Client: The target is an acetyltransferase from Neisseria: MHEVIHYPERRRFQIDINGLEAGYISYTEHNGSWDVDHTEVSPNFRNQGIARMLVDALTAYAEAHGIPLTASCDYAARFIG

The starting binder is a nanobody: EVQLVESGGGVVQPGGSLRLSCAASGFSFPIYVMYWYRQAAGIERELIASIAYNGKTDYVDSVKGRFTISRDNSENTMYLQMNSLRAEDTGLYYCAALAPGENGRRFYAYWGQGTLVTVSS

Here is the predicted structure of the unmutated complex.
Amino acid sequence: MHEVIHYPERRRFQIDINGLEAGYISYTEHNGSWDVDHTEVSPNFRNQGIARMLVDALTAYAEAHGIPLTASCDYAARFIG
Amino acid sequence: EVQLVESGGGVVQPGGSLRLSCAASGFSFPIYVMYWYRQAAGIERELIASIAYNGKTDYVDSVKGRFTISRDNSENTMYLQMNSLRAEDTGLYYCAALAPGENGRRFYAYWGQGTLVTVSS
Repeated sequence: MHEVIHYPERRRFQIDINGLEAGYISYTEHNGSWDVDHTEVSPNFRNQGIARMLVDALTAYAEAHGIPLTASCDYAARFIG
Repeated sequence: EVQLVESGGGVVQPGGSLRLSCAASGFSFPIYVMYWYRQAAGIERELIASIAYNGKTDYVDSVKGRFTISRDNSENTMYLQMNSLRAEDTGLYYCAALAPGENGRRFYAYWGQGTLVTVSS
């Protein structure tokens, strides 16, 4: 079971695989906008496509809520903008 | 029960074409993004194309101009039209999907079992 969970209190979306934290994507919030600043995938879960799913979950949420995005994180910047 | 089922794989000569399908069933909400991944022997699985519910697409450079992803939201089905196939396109092609959970705070990732594409002369 792969789950991506938004933790607004920690300003991150976290992906869990079978109940284990496998990675997260984080943002900072400025005047109703988000800047995506970090993407991290645990070494044990690299190259399973989960980094892209983190970006897409964050993007889908932001689109649904009218939140403008920028990305200072190199990985996320490839897909945001 | 949520399922993703790929079909359309087969053997084709270089320069040929194939059309893959991914039928999604059992989802209670619209699927935000659907993906095609491929895995060649001895290589880790790689994302090759994605399509969002609103139709926005993305491709890796190695397939741009040759592959076209599409989806039919009314049938919850995604397609990959593969043209100008090369030997390096040989691999197991997986469908994947990202969908929301019950309370909008969670998203779930689902994977199909894969369909084999072999490009050989």

How does it sit?

Consultant: All structures and outcomes here are computed, not measured. Numbering runs sequentially along each chain, without an antibody scheme.

The binder's CDR3 lies along a target strand, where Arg105, Phe107 and Ala109 make backbone hydrogen bonds to target His6, Val4 and His2. Binder Arg106 forms a salt bridge with target Glu3. CDR1 rests on a helix, with Tyr35 hydrogen-bonding to target Asp56, while CDR2 meets target Arg52.

Client: What about Gly104Tyr? This CDR3 glycine only grazes target Tyr61.

Consultant: The mutant scores far above the start and becomes the incumbent, the design on which further mutations are made. Tyr104 lies against target Ala60, Tyr61 and Ala64, and binder Tyr32 gains a hydrogen bond to target Glu63. The ring probably covers a nonpolar patch of helix that glycine leaves bare.

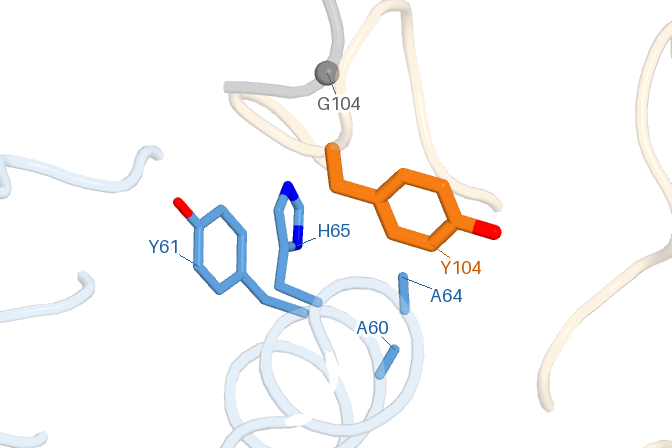
Gly104Tyr beside target Ala60, Tyr61, Ala64 and His65, with the old residue gray, the new one orange and the target's residues blue. The close-ups each come from a single predicted structure, whose polar contacts are dashed; a bond that most other predictions lack is treated as absent in the text.

Client: And Tyr32Trp/Tyr104Glu? Tyr32 in CDR1 touches target Asp56, Ala60 and Glu63, and Tyr104 covers that patch.

Consultant: The modelled interaction gets much weaker, so both are dropped. Trp32 keeps only target Ala60, and Glu104 trades its packing for a hydrogen bond to target His65. A carboxylate likely suits the patch poorly, though the bulkier tryptophan may share the blame.

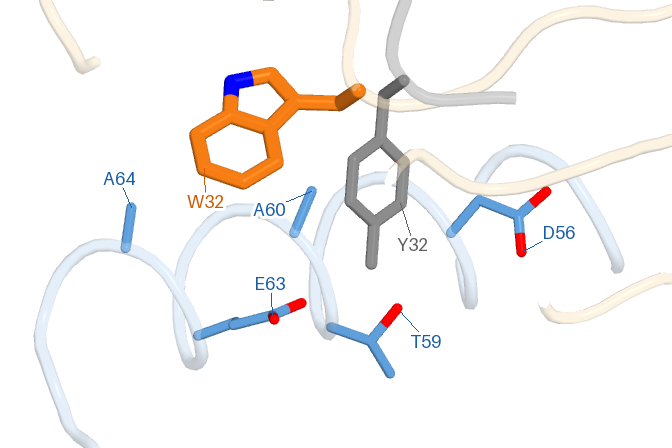
Tyr32Trp with target Asp56, Ala60 and Glu63.

Client: How does Ala52Gly/Arg105Ala fare? Ala52 in CDR2 has no consistent contact, while Arg105 packs against target His6 and hydrogen-bonds to its backbone.

Consultant: It scores about level with the incumbent, which stays. Gly52 finds no lasting partner either, and Ala105 keeps the backbone pairing with target His6. That suggests the main chain matters more than the side chain at 105.

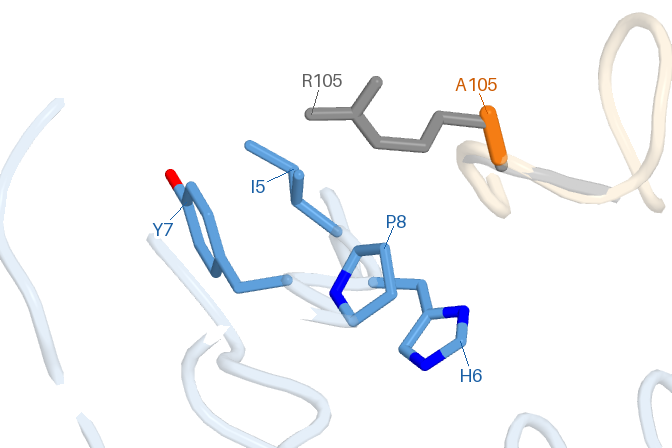
Arg105Ala with target Ile5, His6, Tyr7 and Pro8.

Client: What of Val33Ser/Ala109Leu? Val33 in CDR1 rests against target Asp56, and Ala109 against target His2 and Met53.

Consultant: The pair is predicted to improve binding and joins Tyr104 in the incumbent. Ser33 hydrogen-bonds to target Asp56, while Leu109 keeps alanine's partners. Nearby contacts shift, and binder Asp58 loses its salt bridge to target Arg52. A hydroxyl plausibly suits the carboxylate, and leucine may fill more space, but neither mutation can be credited alone.

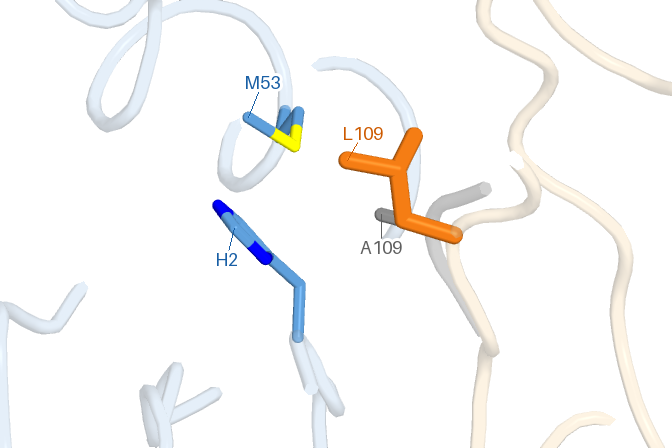
Ala109Leu with target His2 and Met53.

Client: And Tyr104Gly/Leu109Ala? That restores the starting residues opposite the helix patch and target His2 and Met53.

Consultant: It scores far below the incumbent and is discarded. Gly104 again only brushes target Tyr61, whereas Ala109 retains the same partners as leucine. Uncovering the patch is the likeliest cause, given the effect of Gly104Tyr alone, although losing leucine may contribute.

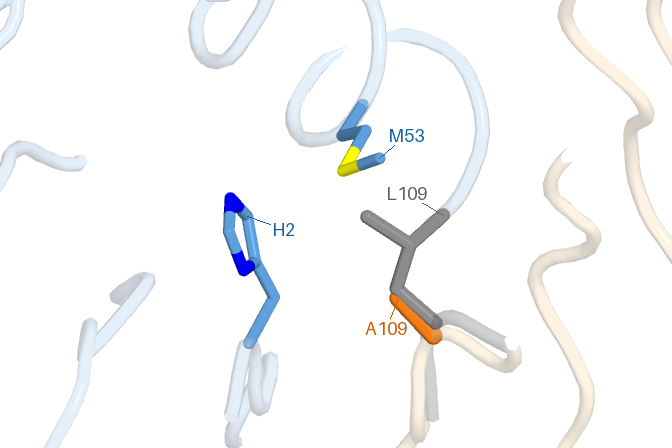
Leu109Ala with target His2 and Met53.

Client: What does Ser33Arg do? The serine hydrogen-bonds to target Asp56.

Consultant: It is predicted to impair binding, so serine stays. Arg33 makes a salt bridge with target Asp56 but also comes close to target Arg52. Repulsion between the arginines, or crowding, may outweigh the new attraction.

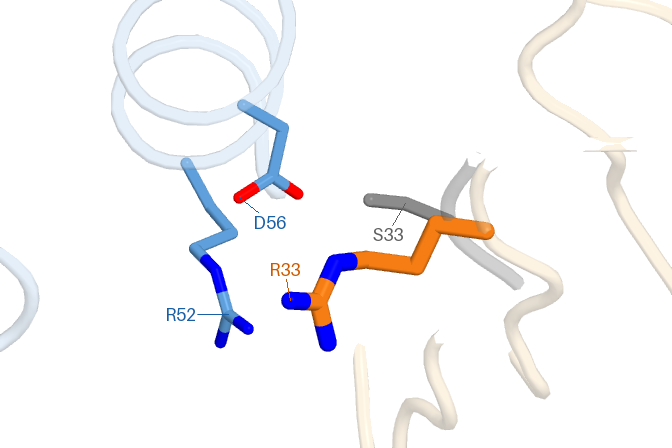
Ser33Arg with target Arg52 and Asp56.

Client: And Arg105Gln? In the incumbent, Arg105 holds target His6 through the backbone.

Consultant: Predicted binding is essentially unchanged, and arginine remains. Gln105 makes the same bond, so a positive charge seems unnecessary here.

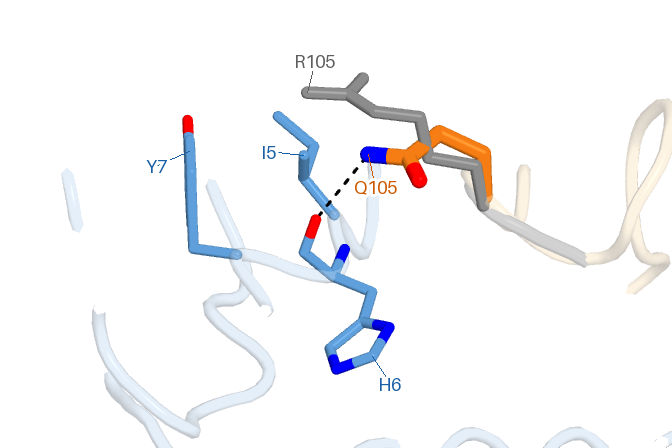
Arg105Gln with target Ile5, His6 and Tyr7.

Client: How about Asn103Asp/Tyr108Phe in CDR3? Asn103 skims target Tyr61 and His65, and Tyr108 leans on target Glu3.

Consultant: The mutant scores about the same and is not adopted. Asp103 stays peripheral, and Phe108 still meets target Glu3. The ring apparently does that job without a hydroxyl.

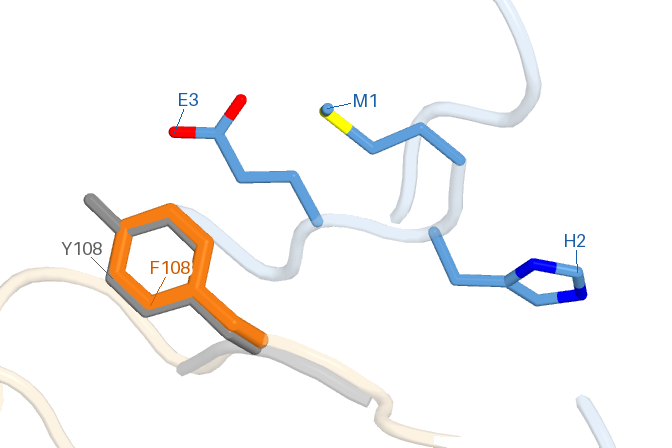
Tyr108Phe with target Met1, His2 and Glu3.

Client: And Tyr53Phe/Lys56Asp in CDR2? Tyr53 has no regular partner. Lys56 touches target Phe79, and its backbone hydrogen-bonds to target Arg52.

Consultant: The modelled interaction holds steady, and the incumbent stands. Phe53 settles against target Thr59, Ala60 and Glu63. The binder's new aspartate keeps the backbone bond but loses target Phe79. Gain and loss may cancel, or both may matter little.

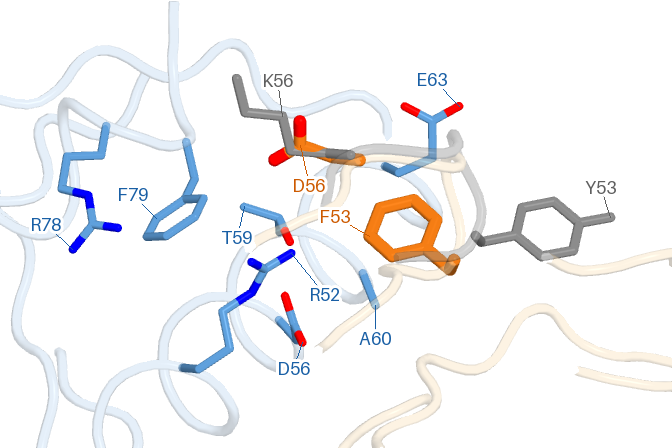
Tyr53Phe/Lys56Asp with target Arg52, Thr59, Ala60, Glu63 and Phe79.

Client: What happens with Tyr35Val/Arg106Trp? Tyr35 touches target Met53 and hydrogen-bonds to target Asp56. Arg106 pairs with target Glu3 and lies against target Ile5.

Consultant: It scores far below the incumbent and is set aside. The predictions give no reliable placement for this binder, so there are no new contacts to interpret. Removing polar links to both helix and strand could explain the drop, but their shares cannot be separated.

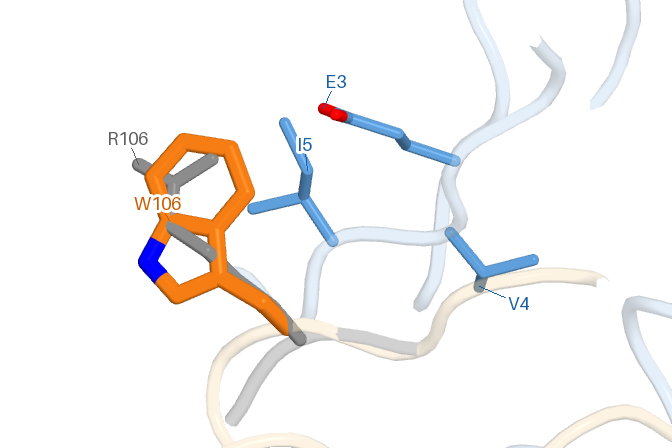
Arg106Trp with target Glu3, Val4 and Ile5.

Client: And Tyr108Phe/Leu109Val? Tyr108 meets target Glu3, and Leu109 meets target His2 and Met53.

Consultant: It roughly ties, leaving the incumbent in place. Both positions keep their partners, and binder Tyr37 now reaches target Met53. A smaller branched side chain appears adequate at 109.

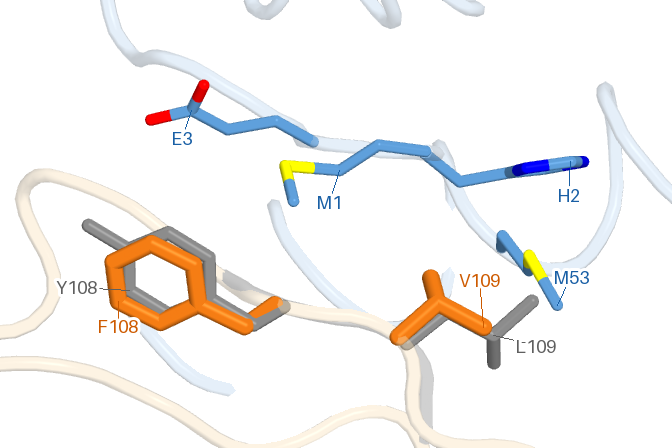
Tyr108Phe/Leu109Val with target His2, Glu3 and Met53.

Client: What about Phe107Thr? Besides its backbone pairing, Phe107 nestles against target Val4, Ala57 and Ala60.

Consultant: The modelled interaction gets weaker, so phenylalanine stays. Thr107 preserves the backbone bond to target Val4 but loses the packing. Threonine is probably too small and polar to fill the space between strand and helix.

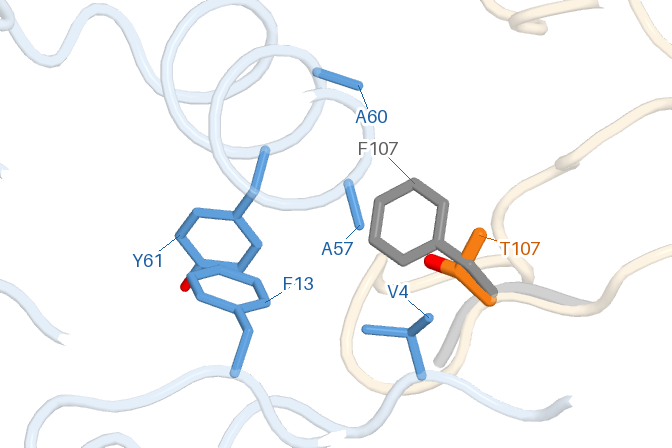
Phe107Thr with target Val4, Phe13, Ala57 and Ala60.

Client: And Tyr104Met/Arg105Asn? Tyr104 covers target Ala60, Tyr61 and Ala64, and Arg105 pairs with target His6.

Consultant: It scores on a par with the incumbent and is not carried forward. Met104 covers the same patch plus target His65, and Asn105 adds a hydrogen bond and packing with target His6. Position 104 seems to need nonpolar bulk more than an aromatic ring, though asparagine could be offsetting a loss.

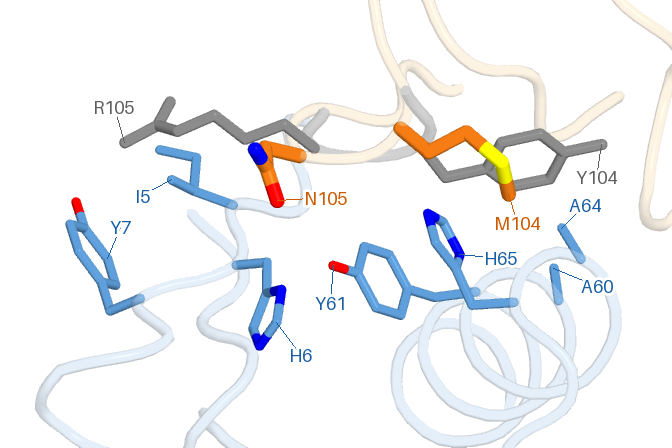
Tyr104Met/Arg105Asn with target His6, Ala60, Tyr61, Ala64 and His65.

Client: How does Thr57Arg/Arg105Thr compare? Thr57 in CDR2 just reaches target Arg52, and Arg105 has its backbone bond.

Consultant: Predicted binding hardly moves, so neither is kept. Arg57 remains at the fringe, and Thr105 still pairs with target His6. Neither side chain appears to bear much load.

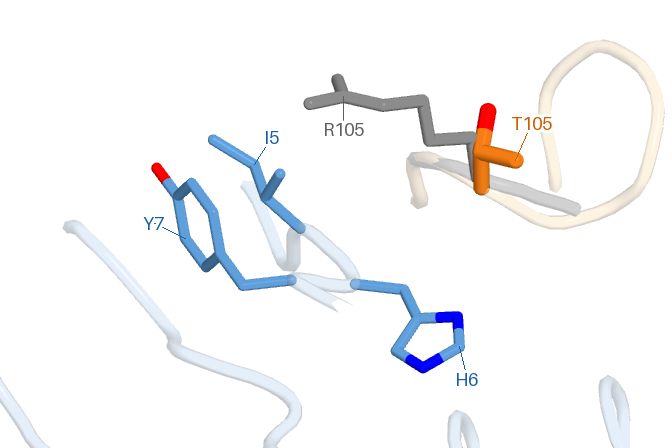
Arg105Thr with target Ile5, His6 and Tyr7.

Client: And Ala52Tyr? Binder Ala52 now has glancing contact with target Arg52 and Asp56.

Consultant: The mutant scores about even, and alanine stays. Tyr52 lies against target Asp56, Thr59 and Glu63, hydrogen-bonding to that glutamate and to the backbone of target Ala60. Meanwhile, binder Tyr104 loses its packing with target Ala60, and binder Phe107 with target Val4. The new contacts may come at the expense of existing ones.

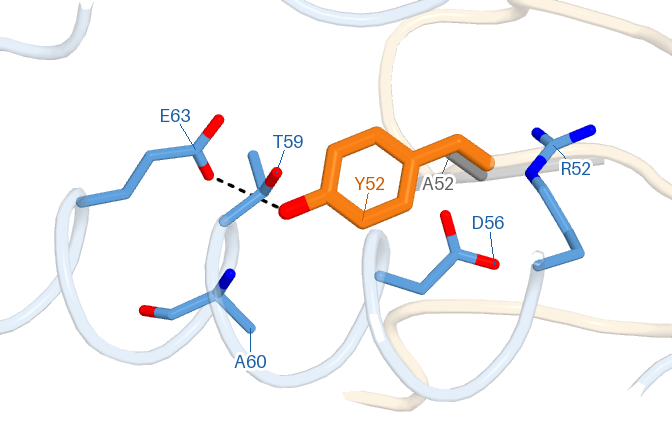
Ala52Tyr with target Asp56, Thr59, Ala60 and Glu63.

Client: What of Tyr32Glu/Arg105Pro? Tyr32 rests on target Asp56 and Ala60, and Arg105 pairs with target His6.

Consultant: It is predicted to impair binding greatly and is rejected. Glu32 keeps only target Ala60. Pro105 touches target His6 and Tyr61 but loses the backbone bond, and binder Tyr104 slips off target Ala60 and Ala64. Proline has no amide hydrogen and likely disrupts the strand pairing, while glutamate may be repelled by the target's nearby acidic residues. Either could dominate.

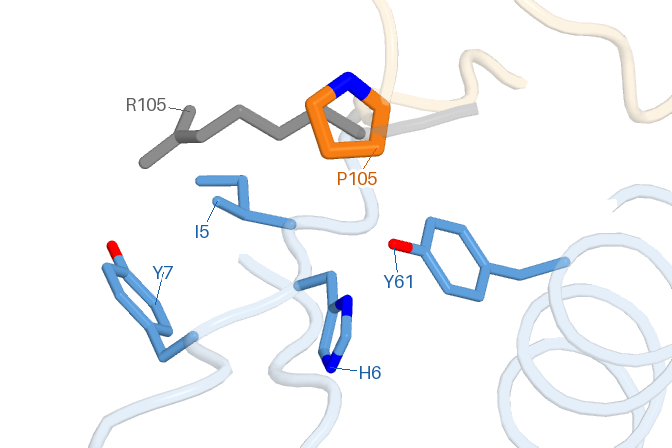
Arg105Pro with target Ile5, His6, Tyr7 and Tyr61.

Client: Which design is best overall?

Consultant: Val33Ser/Gly104Tyr/Ala109Leu, which scores far above the start and has a confidently predicted interface: EVQLVESGGGVVQPGGSLRLSCAASGFSFPIYSMYWYRQAAGIERELIASIAYNGKTDYVDSVKGRFTISRDNSENTMYLQMNSLRAEDTGLYYCAALAPGENYRRFYLYWGQGTLVTVSS

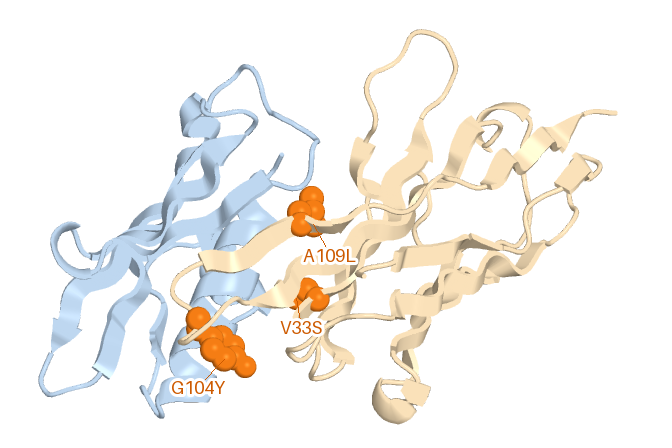
The final complex, with the target pale blue, the binder pale orange and the side chains of Val33Ser/Gly104Tyr/Ala109Leu as orange spheres.

Client: What does this target want from a binder?

Consultant: The predictions favor a CDR3 whose backbone pairs with target His2, Val4 and His6 while its side chains cover the neighboring helix. The clearest preferences are for a large, mostly nonpolar residue at binder position 104, tyrosine or perhaps methionine, and for phenylalanine over threonine at 107.

With less certainty, because the mutations come in pairs, they favor a small hydrogen-bonding residue at 33 facing target Asp56, and leucine or valine at 109 against target Met53. The same caution applies to keeping binder Tyr32, Tyr35 and Arg106. Position 108 accepts tyrosine or phenylalanine, and 105 tolerates varied side chains that preserve its backbone bond. Extra CDR2 contacts bring no predicted gain.

The predictions argue against glycine at 104 and arginine at 33. They also cast suspicion on proline at 105, glutamate at 32 or 104, and tryptophan at 32.